The target is the His/Gly/Thr/Pro-type tRNA ligase C-terminal domain of an Actinomycetes protein: MWPLSVAPFHVAVVPAQTTDDVTAAAEDVYANLAAAGVEVVIDDRAERAGVKFRDVELTGIPYRVTIGRRALAEGMAEVTARATGETEKVPLDAVVAHVRSLVNA

The starting binder is a 116-residue nanobody: EVKLVESGGGLVQPGGSLRLSCAASGSISSFRITGWYRQTPGKQRDLVADILRSGKTFYGDSVKGRFTISRDNTKNTVYLQMNSLKPEDTAVYYCYGFIKGSGLYWGQGTQVTVSS

The site centers on the target helix running from D93 to N104, flanked by E88 on a strand and by A36 and G37 at the end of another helix. The binder's D50 forms a salt bridge with target R100, and its K100 forms one with target E88. Between these charged pairs, binder side chains cover a surface rich in alanine. Both chains are numbered sequentially, so nanobody positions do not follow an antibody numbering scheme.

Nothing here has been measured: every structure and outcome comes from a predictive model. Each variant is compared with the parent sequence, the best design up to that point.

## F58→S and Y96→W

Mutating F58→S in CDR2 and Y96→W in CDR3 is predicted to impair binding. In the parent, F58 lies against target A36, G37 and R100, while Y96 only grazes target A97. The variant has no reliable pose. Losing the phenyl ring or crowding position 96 could each be responsible.

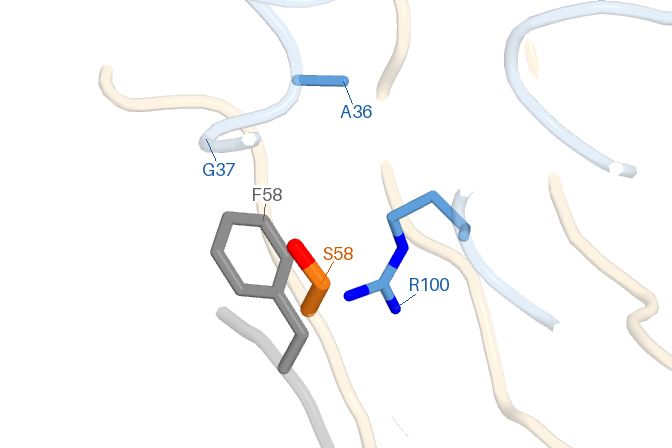
F58→S near target A36, G37 and R100, with the old side chain in gray, the new one in orange and target residues in blue. Dashes in these pictures mark polar contacts in a single prediction; some don't hold up in repeat predictions, and the text doesn't count them.

## K100→R

With K100→R in CDR3, predicted affinity increases greatly. Arginine keeps the salt bridge to target E88 and adds contact with target H98, while binder F98 gains contact with target S101. The broad, flat guanidinium group probably suits a spot where it can meet both a carboxylate and a histidine ring. This variant becomes the parent.

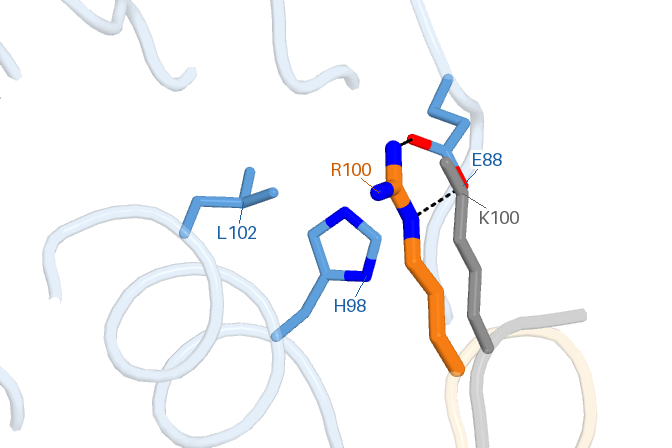
Binder K100→R with target E88, H98 and L102.

## F98→Y and L104→M

The CDR3 pair F98→Y and L104→M is favored by the calculation. Tyrosine retains the ring's contacts with target A97 and H98, trades S101 for A94, and adds a hydrogen bond to H98. Methionine covers target D93 and A94, as leucine does. The hydrogen bond is a plausible source of the gain, but neither mutation is tested alone. Both are carried forward.

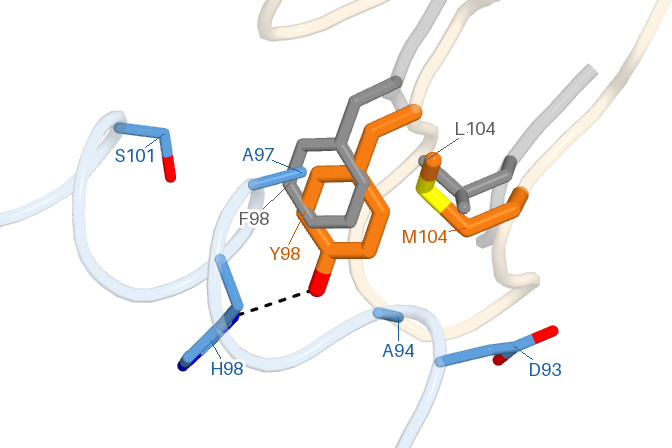
F98→Y and L104→M beside target D93, A94, A97, H98 and S101.

## D50→S

D50→S in CDR2 ranks far lower. Aspartate pairs with target R100, whereas the short, neutral serine makes no consistent contact, and the binder adopts a different pose. This suggests that the salt bridge helps fix the nanobody's orientation.

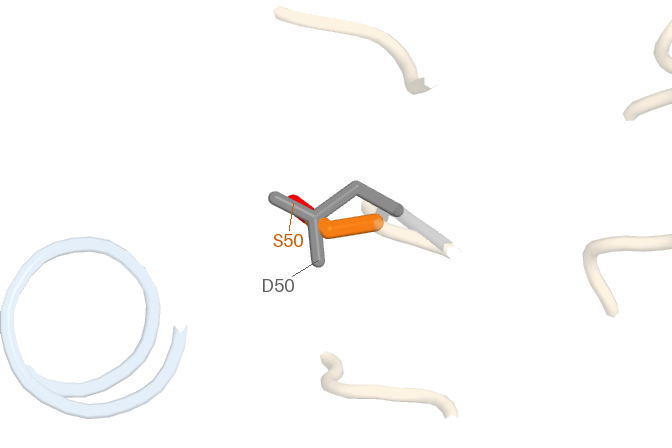
D50→S, with the old binder overlaid on the new pose and no target residue near enough to draw.

## F58→G and Y96→K

Together, F58→G and Y96→K are strongly disfavored by the calculation. Glycine removes the side chain covering target A36, G37 and R100. Lysine puts a positive charge where tyrosine brushes target A97 and R100. Either could explain why the model cannot place this binder with confidence.

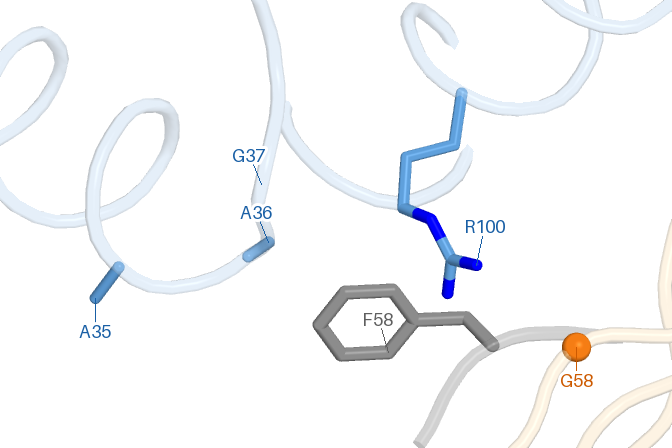
F58→G near target A35, A36, G37 and R100.

## I33→M

I33→M in CDR1 leaves predicted affinity essentially unchanged. Isoleucine contacts target A97, and the longer methionine also reaches target R100 and S101. Touching more of the helix from this position brings no evident benefit, so the parent keeps I33.

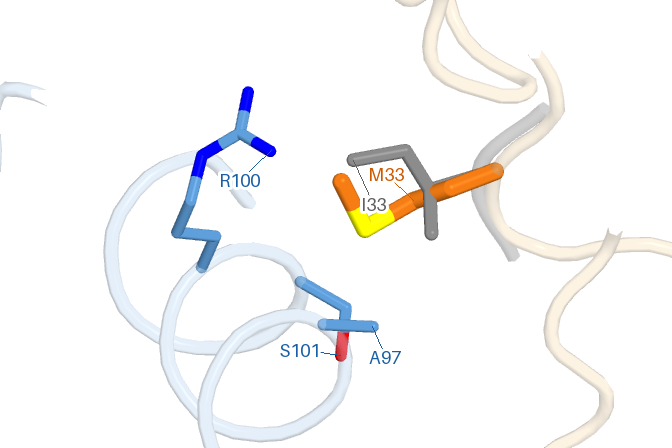
I33→M beside target A97, R100 and S101.

## L52→N

Predicted affinity decreases with L52→N in CDR2. Leucine rests against target N104, but asparagine, similar in size and polar, holds no lasting contact. Binder I33 picks up target R100 and S101 without making up the loss. A nonpolar side chain seems to fit better here, even opposite a polar residue.

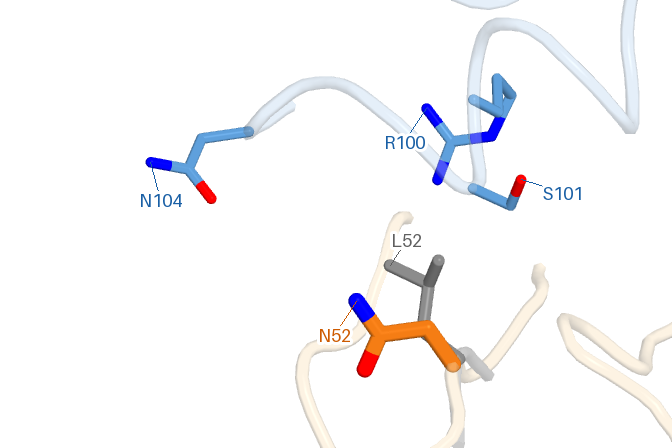
L52→N near target R100, S101 and N104.

## D50→L

The D50→L variant underperforms badly in silico. The salt bridge to target R100 is lost, and no dependable pose emerges. Leucine is branched like aspartate but cannot balance the arginine's charge, so filling the space appears insufficient.

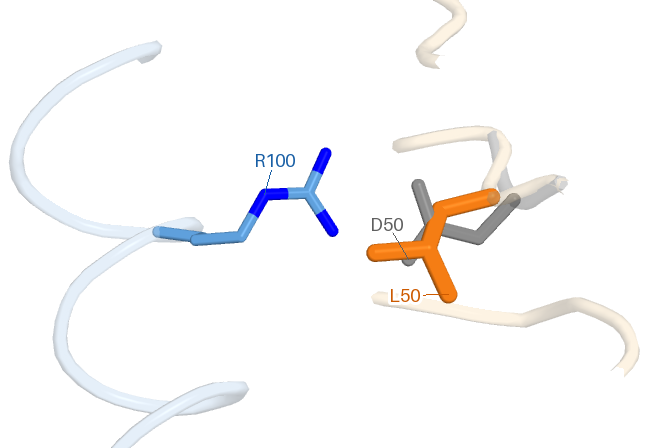
D50→L and target R100, with the variant superimposed on the parent's pose.

## K56→T

K56→T in CDR2 ranks about level with the parent. Lysine lies along target N104, which the shorter threonine only skims. Neither the length nor the charge of this side chain seems to matter much. The mutation is not kept.

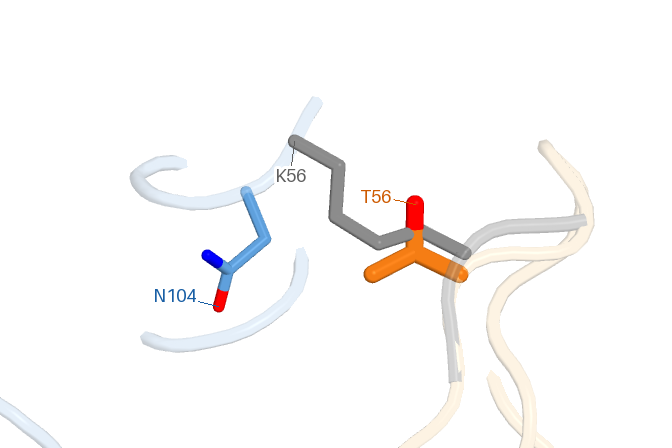
K56→T next to target N104.

## K56→L and Y98→P

Combining K56→L with Y98→P is predicted to impair binding severely. In the parent, K56 meets target N104, and Y98 covers target A94, A97 and H98 while hydrogen-bonding to the histidine. The variant's placement is uncertain. Proline is the likelier cause, since it removes the aromatic ring and constrains the CDR3 backbone, but the pair does not separate the two effects.

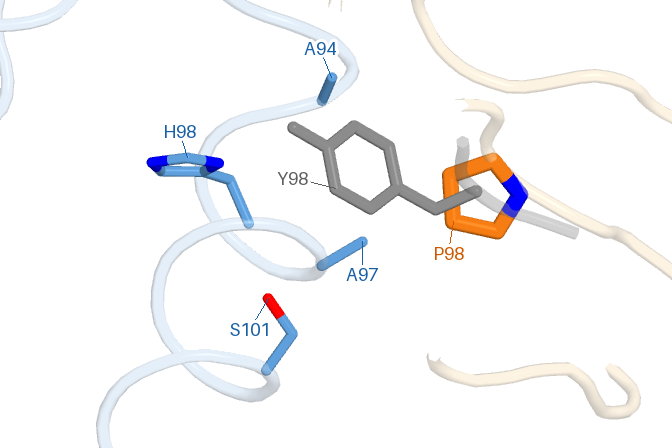
Y98→P near target A94, A97, H98 and S101, with the variant superimposed on the parent's pose.

## L52→I and Y96→F

The calculation is indifferent to L52→I with Y96→F. Isoleucine preserves the contact with target N104. Phenylalanine still grazes target A97 and loses only a marginal contact with target R100. Both conservative mutations appear tolerated, consistent with a nonpolar preference at 52 and little role for the hydroxyl at 96. The parent is unchanged.

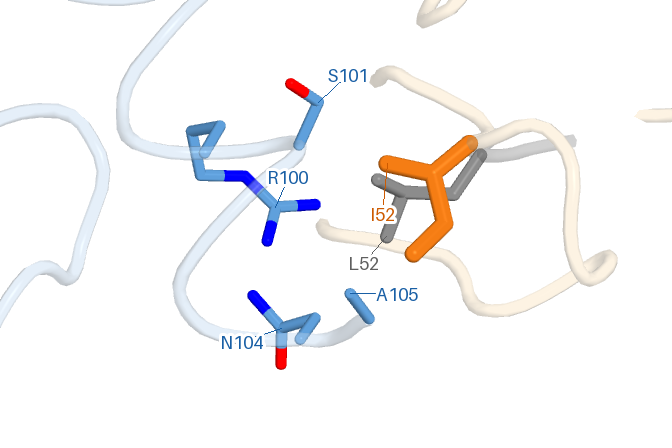
L52→I with target R100, S101, N104 and A105.

## Y98→R

Y98→R causes a large decrease in predicted affinity. Tyrosine's ring sits over target A94 and A97 and against H98, and with arginine the model finds no convincing arrangement. Arginine can donate hydrogen bonds, but a flexible, charged chain is probably a poor cover for these alanines.

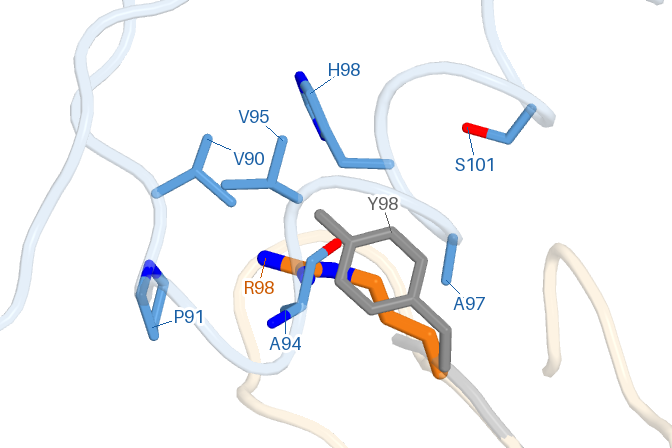
Y98→R, superimposed on the parent's pose, near target residues including A94, A97, H98 and S101.

## S54→Q and M104→R

The variant carrying S54→Q in CDR2 and M104→R in CDR3 ranks much lower. In the parent, S54 is only just within reach of target N104, and M104 rests on target D93 and A94. Arginine might seem a natural partner for D93, yet no reliable pose results. Loss of methionine's nonpolar contact may be the cause, though the larger glutamine could also interfere.

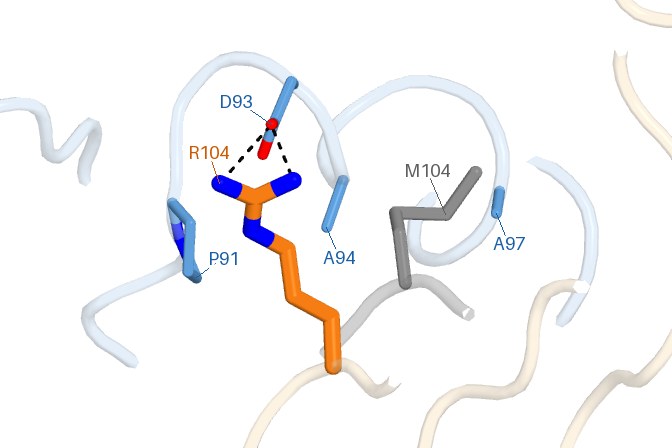
M104→R near target P91, D93, A94 and A97.

## Y98→F and R100→K

Reverting the binder with Y98→F and R100→K is heavily disfavored by the calculation. Phenylalanine contacts target A97, H98 and S101 but cannot make tyrosine's hydrogen bond. Lysine now only brushes target E88, H98 and L102, with no salt bridge, and binder F58 loses contact with target R100. The result agrees with the earlier gain from arginine, and shows that M104 without these two residues cannot sustain the parent's ranking.

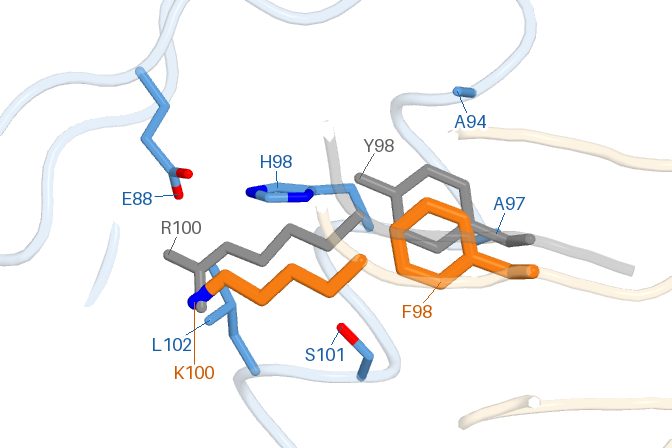
Binder Y98→F and R100→K with target E88, A94, A97, H98, S101 and L102.

## D50→R

For D50→R, predicted affinity decreases sharply. A bulky positive side chain replaces the partner of target R100, and the complex is no longer modelled with confidence. Repulsion may contribute, but the loss of negative charge is what this variant shares with the serine and leucine variants.

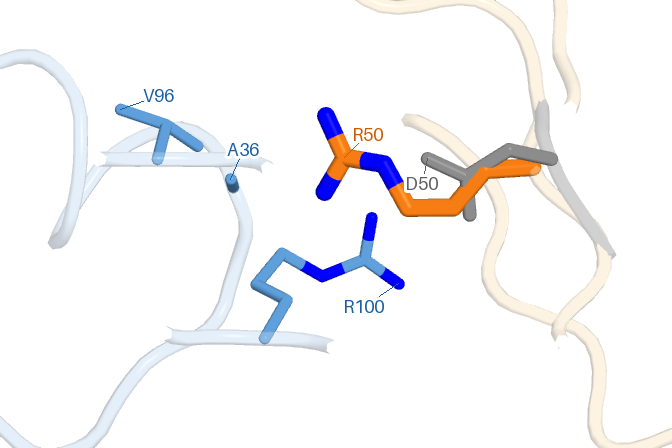
D50→R near target A36, V96 and R100, with the variant superimposed on the parent's pose.

## Y98→W

Y98→W underperforms by a wide margin in silico. Tryptophan is aromatic and can donate a hydrogen bond, yet it yields no trustworthy pose in place of tyrosine's fit against target A94, A97 and H98. Its double ring may be too wide, suggesting that shape matters here as well as aromatic character.

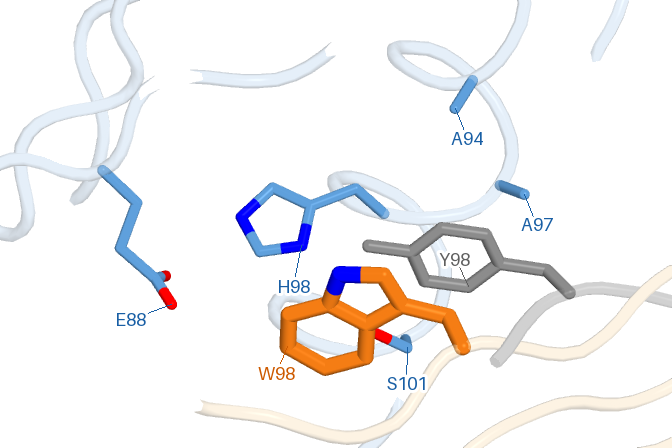
Y98→W with target E88, A94, A97, H98 and S101.

## I33→S

I33→S in CDR1 is predicted to improve binding substantially. Serine makes only slight contact with target A97, less than isoleucine does, and the gains appear elsewhere. Binder D50 and L52 now press against target R100, and framework W106 hydrogen-bonds to target D93. A smaller residue may let the nanobody seat more closely, which would also fit the lack of benefit from methionine. This variant becomes the parent.

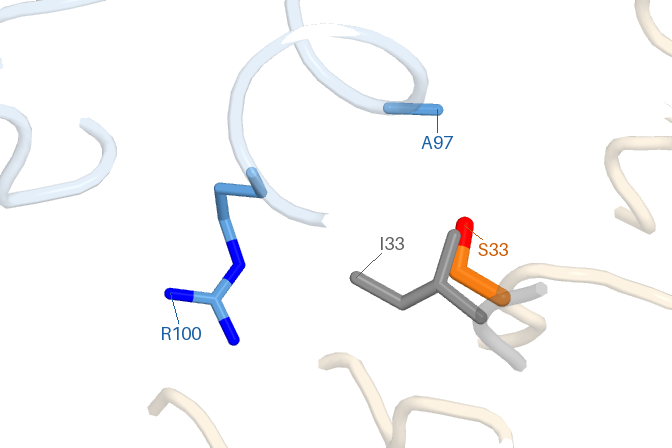
I33→S beside target A97 and R100.

## F58→V

F58→V ranks far below the parent. Phenylalanine spans target A36 and R100, and with valine the pose becomes unreliable. Valine is nonpolar but probably too short to bridge them. This single mutation supports the idea that losing the ring contributes to the lower ranking of the serine and glycine double variants.

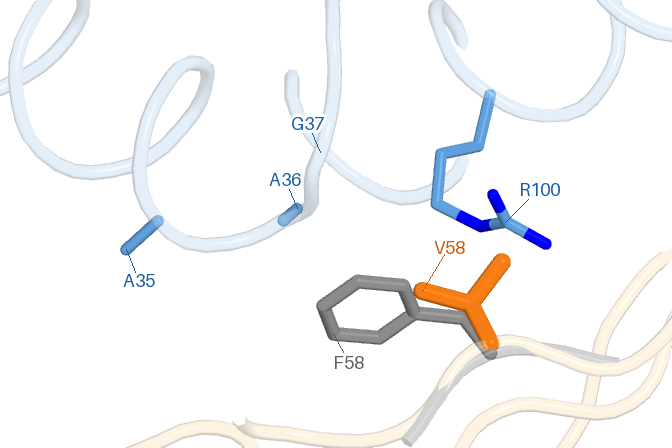
F58→V near target A35, A36, G37 and R100, with the variant superimposed on the parent's pose.

## The resulting design

The best design carries I33→S, F98→Y, K100→R and L104→M: EVKLVESGGGLVQPGGSLRLSCAASGSISSFRSTGWYRQTPGKQRDLVADILRSGKTFYGDSVKGRFTISRDNTKNTVYLQMNSLKPEDTAVYYCYGYIRGSGMYWGQGTQVTVSS

It ranks far higher than the starting nanobody, and its interface is modelled with confidence. Alongside the contacts above, binder K56 hydrogen-bonds to target N104, and the framework contributes L47 against target A36 and a hydrogen bond from Q44 to target D28.

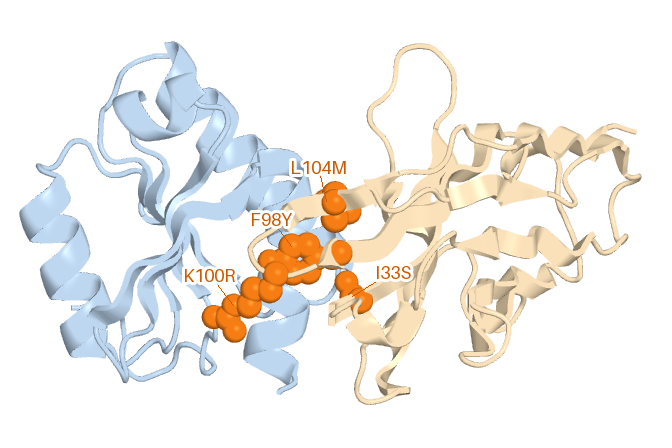
The final complex, with the target in pale blue, the binder in pale orange and side chains that differ from the start as orange spheres.

## What the target wants

The predictions favor a binder that holds the target's last helix between charged anchors. Target R100 calls for aspartate at binder position 50, with phenylalanine at 58 and a nonpolar side chain such as leucine at 52. Target E88 and H98 are better served by arginine than lysine at binder position 100.

Between these anchors, the calculation prefers a single aromatic ring at binder position 98 over target A94 and A97. The best design uses tyrosine, which also hydrogen-bonds to H98, together with methionine at 104. At position 33, small serine is favored over isoleucine, while 56 tolerates threonine and 96 appears to accept phenylalanine.

The predictions argue against removing the negative charge at 50, shrinking 58, placing asparagine at 52, or putting arginine or tryptophan at 98. Proline at 98 and arginine at 104 are also suspect, though each is seen only alongside another mutation.